Researcher: The target is a macro domain-containing protein from unclassified Caudoviricetes, possibly one domain of it: MILKHERLSYKRGLVGNEIFMFTANSTIRANGNLVMGAGCAKSVRDFYQGIDKQFGDKIVNLQEFNTTFVKWKEQWIGAFQTKLHWQKESPLYLVRDGVEKLTRIANERPQWIFHLPCPAVNHGGQSVDDVLPLLEQLPNNVIVYSDK

The starting nanobody, numbered sequentially like the target: QVQLQESGGGLVQAGGSLRLSCAASGGTFSLQQMAWFRQAPGKAREFAAGILIGYGSTDYEDSVKGRFTISRDNAKNTMYLQMNSLKPEDTAVYYCAAPSPNVIILGGVAKYFAYWGKGTQVTVSS

Folding the sequences together gives this model.
Amino acid sequence: MILKHERLSYKRGLVGNEIFMFTANSTIRANGNLVMGAGCAKSVRDFYQGIDKQFGDKIVNLQEFNTTFVKWKEQWIGAFQTKLHWQKESPLYLVRDGVEKLTRIANERPQWIFHLPCPAVNHGGQSVDDVLPLLEQLPNNVIVYSDK
Amino acid sequence: QVQLQESGGGLVQAGGSLRLSCAASGGTFSLQQMAWFRQAPGKAREFAAGILIGYGSTDYEDSVKGRFTISRDNAKNTMYLQMNSLKPEDTAVYYCAAPSPNVIILGGVAKYFAYWGKGTQVTVSS
Repeated sequence: MILKHERLSYKRGLVGNEIFMFTANSTIRANGNLVMGAGCAKSVRDFYQGIDKQFGDKIVNLQEFNTTFVKWKEQWIGAFQTKLHWQKESPLYLVRDGVEKLTRIANERPQWIFHLPCPAVNHGGQSVDDVLPLLEQLPNNVIVYSDK
Repeated sequence: QVQLQESGGGLVQAGGSLRLSCAASGGTFSLQQMAWFRQAPGKAREFAAGILIGYGSTDYEDSVKGRFTISRDNAKNTMYLQMNSLKPEDTAVYYCAAPSPNVIILGGVAKYFAYWGKGTQVTVSS
């Protein structure tokens, strides 16, 4: 993976083969929408209107949710699961499982660039020092963003 | 695949008690929620009670609050519903349900639950 010491901005737009990712819980509201109420998830919801419903519809039908993607208009947007309940801390096993899946996806698509905020650290309650070693297996077409 | 098996249904007089069980098996890793739904004759399947497995939090439909208690034995992967002060309107088929692994459903909306048992009949005589 490539580490950048800055915060990922969803406002800068995408070049053709780039994918914005956000860190996600797996809590589905009564209306079927994924809870995307804070942090990078809220930024994605605010910028990509209706995407919380698209993720909710997809997630409830998956056999296993740890990393998944939806197509919003002509752009792919990815969810990297770091939480179960949106109010609780991020267990490190979710980061490990998500990294394993993203590694396979990114290796299969070497021309694509994945932009991932450092998982589990802010609202997830994990230290950067505990999370970064788990991310080392990610291919170099995955850019991880950490402002510390 | 997750498999759910209910037991404990039967005939009981109004004011009586009954305890339902739901055993989960087959890929039960990462289940985070289980719930009881019930379906009275001619009605839609409705949420009765739910439990978040890791957190232990419970939720109840208003008509059963204070009468029904949901609990779980984590070692046995078994959920229970203790039903007290039973009324004829509690007569229904009771279903155990769970969403996909690692998913939590707010609001007890049945169509978002992926796994269902076959149901157990509860009949409350007046």

Modeller: All structures and binding changes here come from a model's predictions of each interface, not from measurement.

Researcher: The first variant is Q32N/Y112F. The binder's Gln32, in CDR1, rests against target Leu84, and its Tyr112, in CDR3, against target Gly32 and Val60. What happens?

Modeller: Predicted binding is stronger, and this becomes the template. Asn32 still reaches Leu84, while Phe112 keeps the tyrosine's partners and adds target Asn31. Removing the hydroxyl may let the ring settle more closely, but either mutation could be responsible.

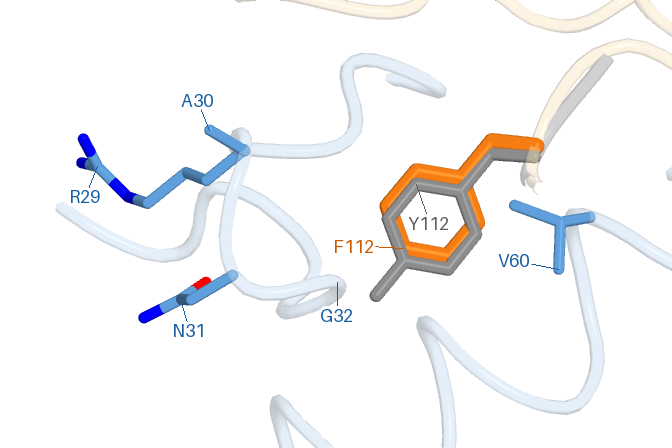
Y112F near target Asn31, Gly32 and Val60, with the old side chain gray, the new one orange and target residues blue. Each close-up shows one of several predicted models, with close polar atoms joined by dashes; a bond that most other predictions lack is treated as absent in the text.

Researcher: What about Y55D/L106Y? Tyr55 in CDR2 lies against target His85 and Lys88. Leu106 in CDR3 contacts target Thr27 and Ile28, with a backbone hydrogen bond to the latter.

Modeller: A large predicted loss, so the template stays. Asp55 forms a salt bridge with Lys88. Tyr106 keeps the backbone bond, adds another to target Ala30, and hydrogen-bonds to target His85 and Trp86. Those bonds may not repay the lost packing against His85 and Ile28, though the two mutations' effects can't be separated.

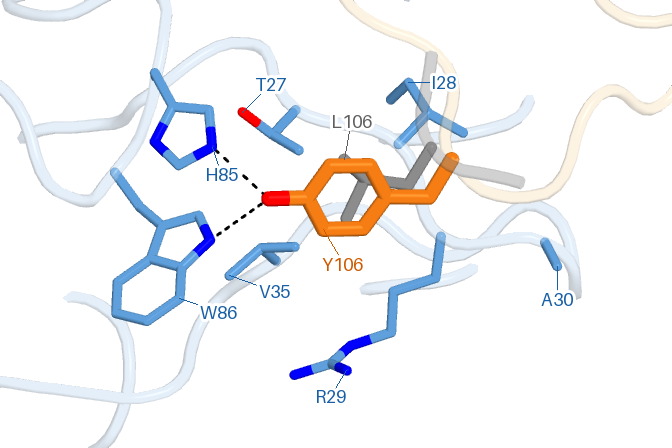
L106Y among target Thr27, Ile28, Arg29, Ala30, His85 and Trp86.

Researcher: Next is N102L, in CDR3. Asn102 hydrogen-bonds through its backbone to target Ser26 and Gln81.

Modeller: Predicted binding is about the same, and the template keeps asparagine. Leucine makes the same bonds, presumably because they don't depend on the side chain.

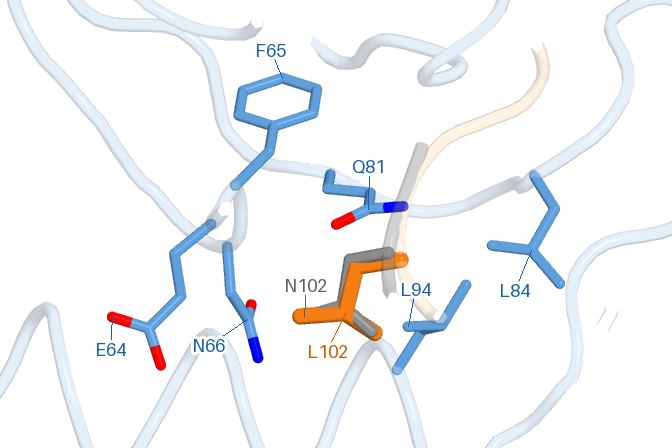
N102L near target Glu64, Phe65, Gln81 and Leu84.

Researcher: And I104N? This CDR3 isoleucine pairs its backbone with target Ser26 and Ile28, and nestles against target Thr27, Leu84 and His85.

Modeller: That weakens predicted binding, so Ile104 stays. Asparagine preserves the backbone pairing and hydrogen-bonds to Thr27, but loses Leu84 and His85. The binder's Leu106 also loses its packing against Ile28. This spot seems to need nonpolar bulk more than an extra polar bond.

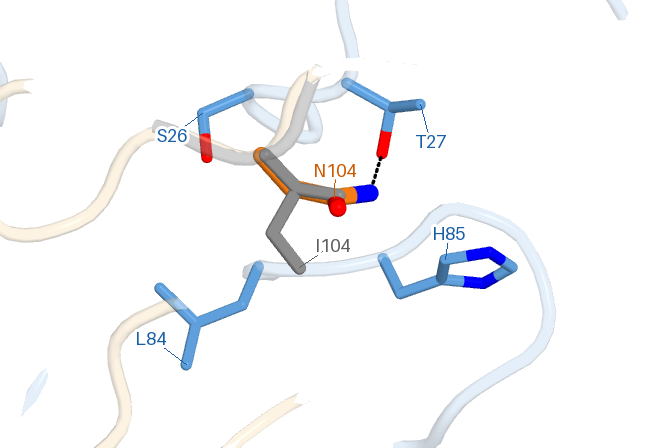
I104N with target Ser26, Thr27, Leu84 and His85.

Researcher: How does L106I/G107F fare? Leu106 has its contacts with target Thr27 and Ile28, and neighbouring Gly107 only grazes target Ala30.

Modeller: Predicted binding is far weaker, and neither mutation is kept. The model can't place this binder reliably, so there are no new contacts to interpret. Branching next to the backbone at 106, or replacing a flexible glycine with a large ring, might disturb the loop, but that is conjecture.

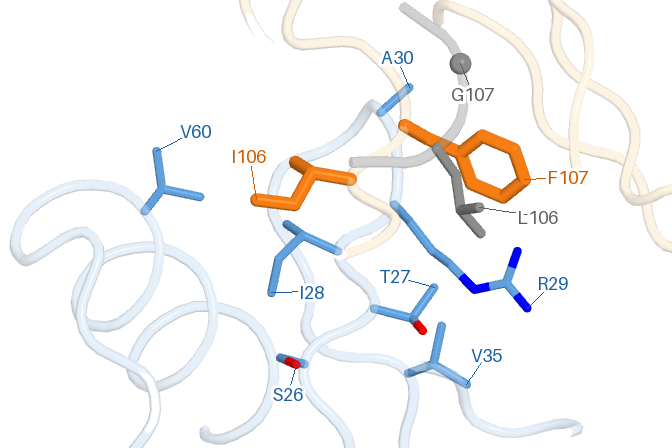
L106I/G107F with target Thr27, Ile28, Arg29 and Ala30.

Researcher: Then S100Y, also in CDR3. Ser100 hydrogen-bonds to the backbone of target Leu62.

Modeller: This brings a predicted gain and becomes the template. Tyrosine gives up that bond and lies along target Asn61, Leu62 and Gln63. Covering this loop with a broad ring is probably worth more than serine's small polar contact.

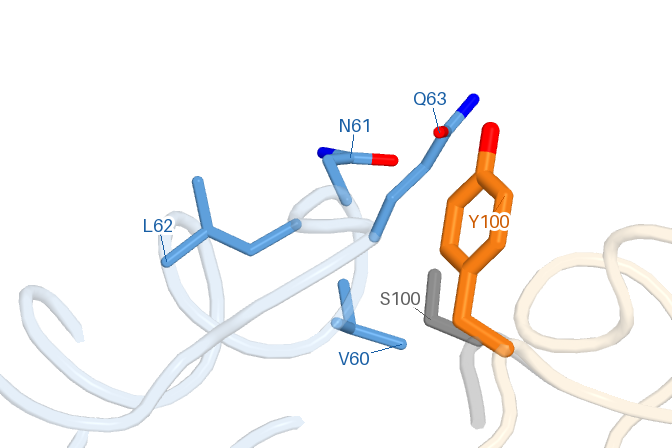
S100Y beside target Val60, Asn61, Leu62 and Gln63.

Researcher: What does I105T do? Ile105 in CDR3 sits against target Ile28.

Modeller: Predicted binding weakens, and the template is unchanged. Threonine hardly reaches Ile28, and a new contact between binder Leu106 and target Arg29 doesn't compensate. Threonine is branched like isoleucine but shorter and more polar, which likely suits a hydrophobic partner less well.

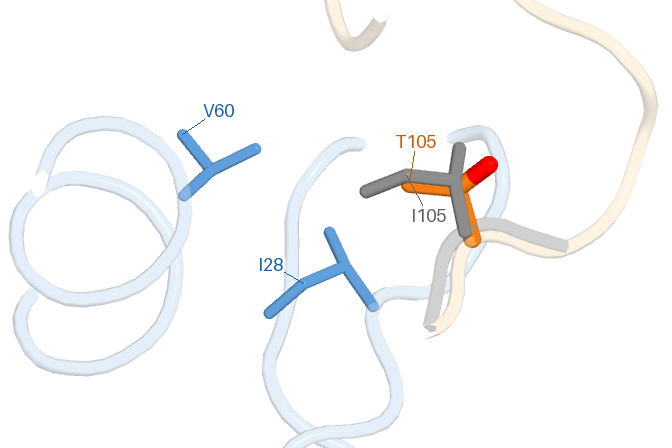
I105T near target Ile28 and Val60.

Researcher: Now N32R/Y100P. In this template, Asn32 only brushes target Leu84, while Tyr100 covers target Asn61, Leu62 and Gln63.

Modeller: The predicted loss is large, so both are dropped. Arg32 contacts Leu84 and hydrogen-bonds to target Tyr93, and binder Asn102 and Leu106 pick up target Leu84 and Arg29, respectively. Pro100, however, meets only target Val60. Losing the ring's coverage and constraining the backbone is a plausible cause, although arginine may contribute.

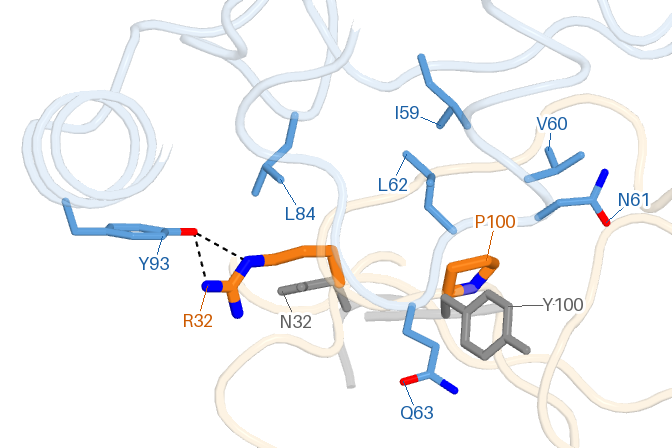
N32R/Y100P with target Val60, Asn61, Leu62, Gln63, Leu84 and Tyr93.

Researcher: And N32G/L52F? Asn32 has that light contact with target Leu84, and Leu52 in CDR2 just skims target His85.

Modeller: Binding is predicted to be weaker, and the template stands. Neither new residue holds a consistent contact with the target, though binder Leu31 now meets Leu84. With so little contact to lose, the cause is unclear; the shapes of these loops may matter.

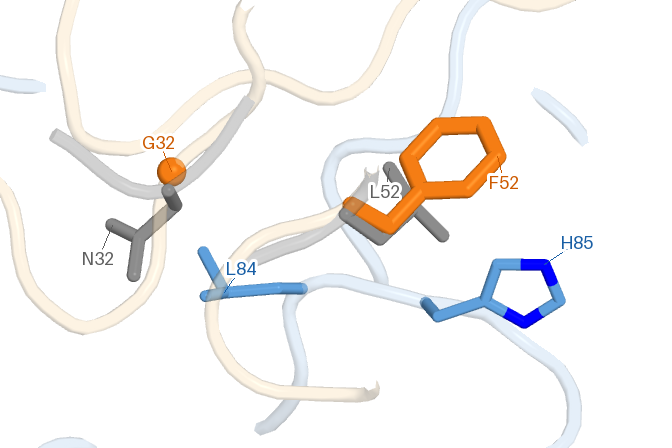
N32G/L52F near target Leu84 and His85.

Researcher: What about N102Q? Here Asn102 has a backbone hydrogen bond to target Ser26.

Modeller: There is essentially no predicted change, so asparagine remains. Glutamine keeps the bond and extends to target Glu64 and Phe65, without evident benefit. As with leucine, the backbone appears to matter more than the choice of neutral side chain.

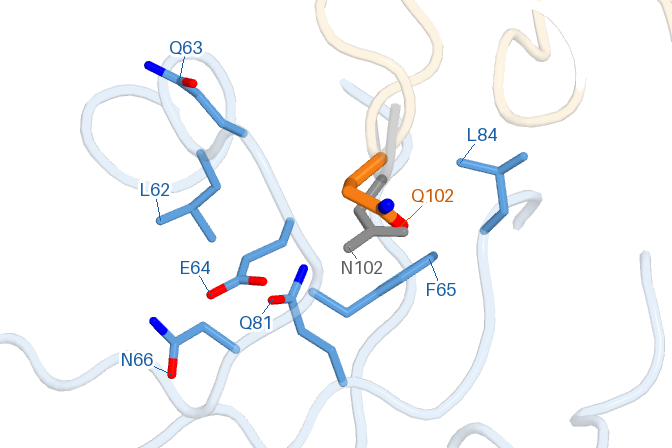
N102Q near target Gln63, Glu64, Phe65 and Gln81.

Researcher: Take V103I/I105S, both in CDR3. Val103 contacts target Ile59 and Val60, and Ile105 leans on target Ile28.

Modeller: It is a predicted loss and isn't carried forward. Ile103 keeps valine's partners and adds Ile28. Binder Asn102 gains hydrogen bonds to the backbone of target Ile59 and Leu62, plus contact with target Gln63. But Ser105 scarcely meets Ile28. That echoes the threonine variant and makes serine the likelier cause, while V103I alone remains untested.

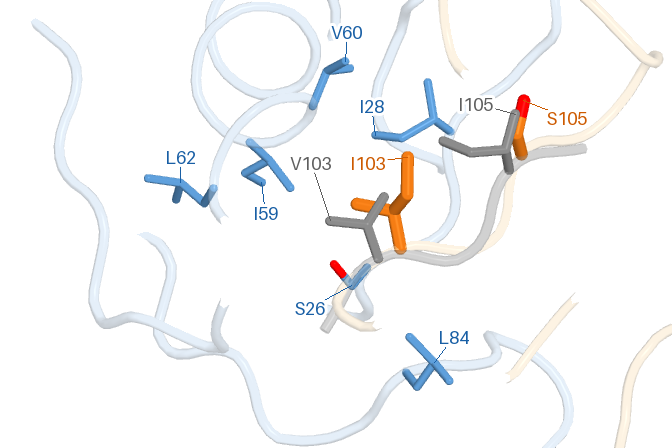
V103I/I105S with target Ile28, Ile59, Val60 and Leu62.

Researcher: How about L106R by itself? Leu106 currently rests on target Thr27 and pairs its backbone with target Ile28.

Modeller: Predicted binding is much weaker, so leucine stays. Arginine retains both interactions and adds a backbone bond to target Ala30, so the contacts don't explain the drop. A long, charged side chain may fit poorly here, perhaps because target Arg29 is close. Every variant replacing Leu106 shows a large predicted loss, though only this one isolates the position.

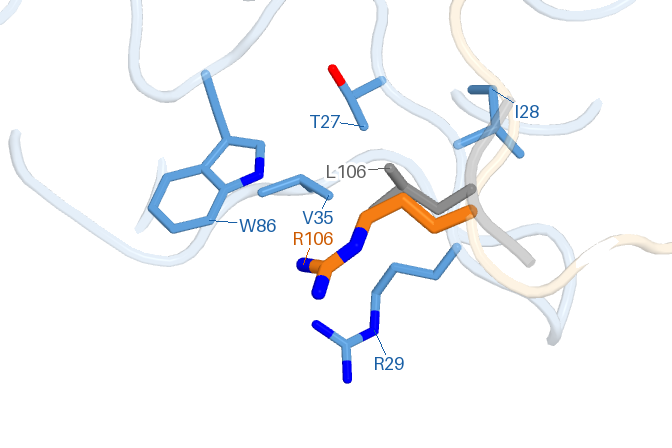
L106R among target Thr27, Ile28, Arg29, Val35 and Trp86.

Researcher: And V109T? Val109 in CDR3 touches target Ala30.

Modeller: Predicted binding holds level, and the template keeps valine. The similarly shaped threonine hydrogen-bonds to Ala30's backbone, apparently an even trade for the nonpolar contact.

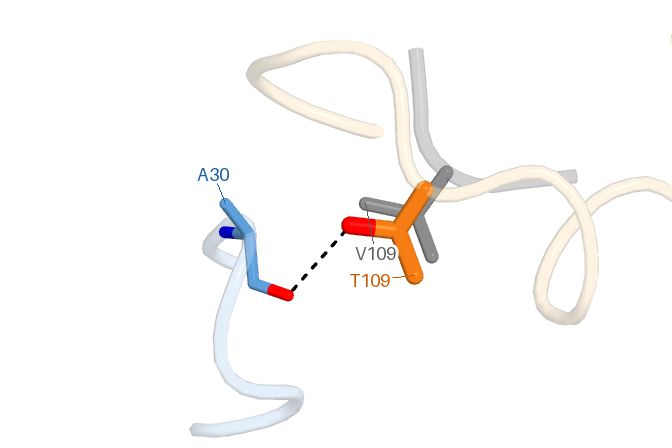
V109T beside target Ala30.

Researcher: What comes of Y55W/N102D? Tyr55 lies against target His85 and Lys88, and Asn102 has its backbone bond to target Ser26.

Modeller: A large loss is predicted, and neither is adopted. Trp55 keeps tyrosine's partners and adds target Leu84. Asp102 keeps its bond and adds one to the backbone of target Phe65. Again the contacts don't account for the result. A negative charge near target Glu64 could be costly, as could the larger ring at 55.

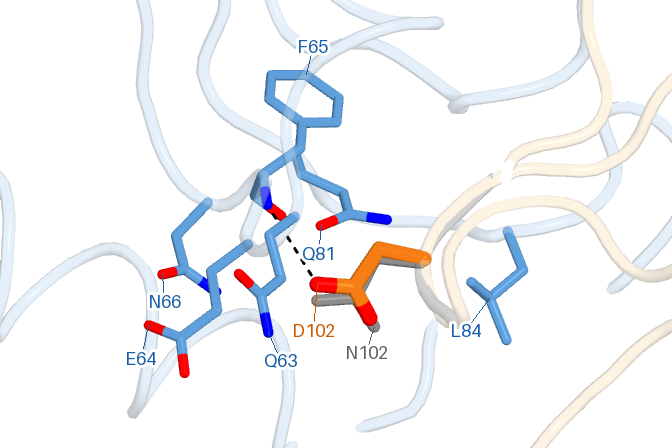
N102D near target Gln63, Glu64, Phe65 and Gln81.

Researcher: Consider S57D/P101K. Ser57 in CDR2 has no lasting contact with the target, and Pro101 in CDR3 lightly touches target Gln63 and Leu84.

Modeller: Predicted binding is stronger, making this the template. Asp57 forms a salt bridge with target Lys88, while Lys101 only brushes target Gln63 and Glu64. Binder Tyr55 loses its contact with target His85. Both new charges lie near opposite charges, which may explain the gain, but neither mutation is tested alone. Unlike Y55D, this reaches Lys88 while keeping the tyrosine.

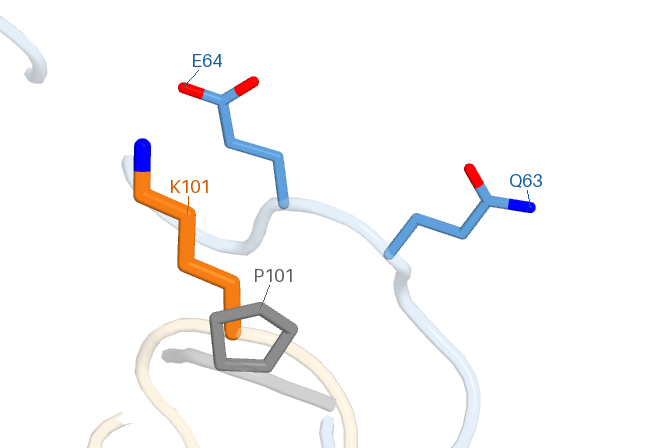
P101K near target Gln63 and Glu64.

Researcher: Which design comes out best overall?

Modeller: That last one, carrying Q32N/S57D/S100Y/P101K/Y112F. Its predicted binding is far stronger than the starting nanobody's, and the model is confident in its interface.

Its sequence is: QVQLQESGGGLVQAGGSLRLSCAASGGTFSLNQMAWFRQAPGKAREFAAGILIGYGDTDYEDSVKGRFTISRDNAKNTMYLQMNSLKPEDTAVYYCAAPYKNVIILGGVAKFFAYWGKGTQVTVSS

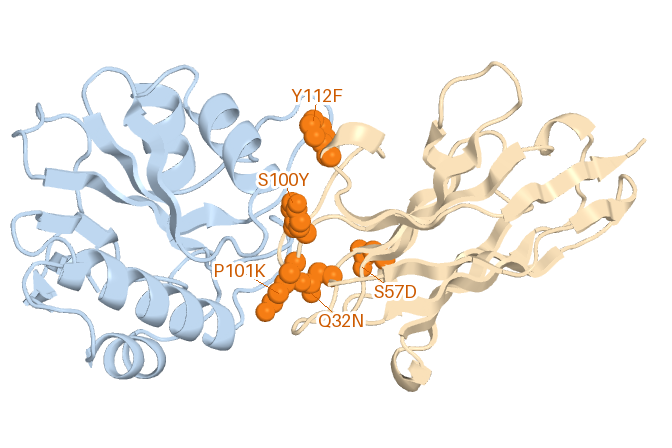
The final complex, with the target pale blue, the binder pale orange and side chains that differ from the start as orange spheres.

Researcher: So what does this target want from a binder?

Modeller: The predictions favor a CDR3 that runs along the target's Ser26 to Ile28 loop, held by backbone hydrogen bonds from binder positions 102, 104 and 106. Nonpolar side chains support that pairing: Ile104 against target Thr27, Leu84 and His85, Ile105 against target Ile28, and Leu106 against target Thr27.

Around this core, they favor tyrosine at binder position 100, across target Asn61 to Gln63. The best design also sets Val103 and Phe112 against target Val60, Asn32 against target Leu84, Tyr55 and Asp57 against target Lys88, and Lys101 near target Glu64, though none of these is tested alone. Position 102 tolerates leucine or glutamine, and 109 tolerates threonine.

The predictions argue against small polar residues at 104 or 105 and against replacing Leu106, especially with arginine. On evidence from paired mutations only, they also discourage replacing Tyr55 or Gly107, or putting proline at 100 or aspartate at 102. Extra hydrogen bonds often accompany weaker predicted binding here, so preserving the nonpolar fit takes priority over adding them.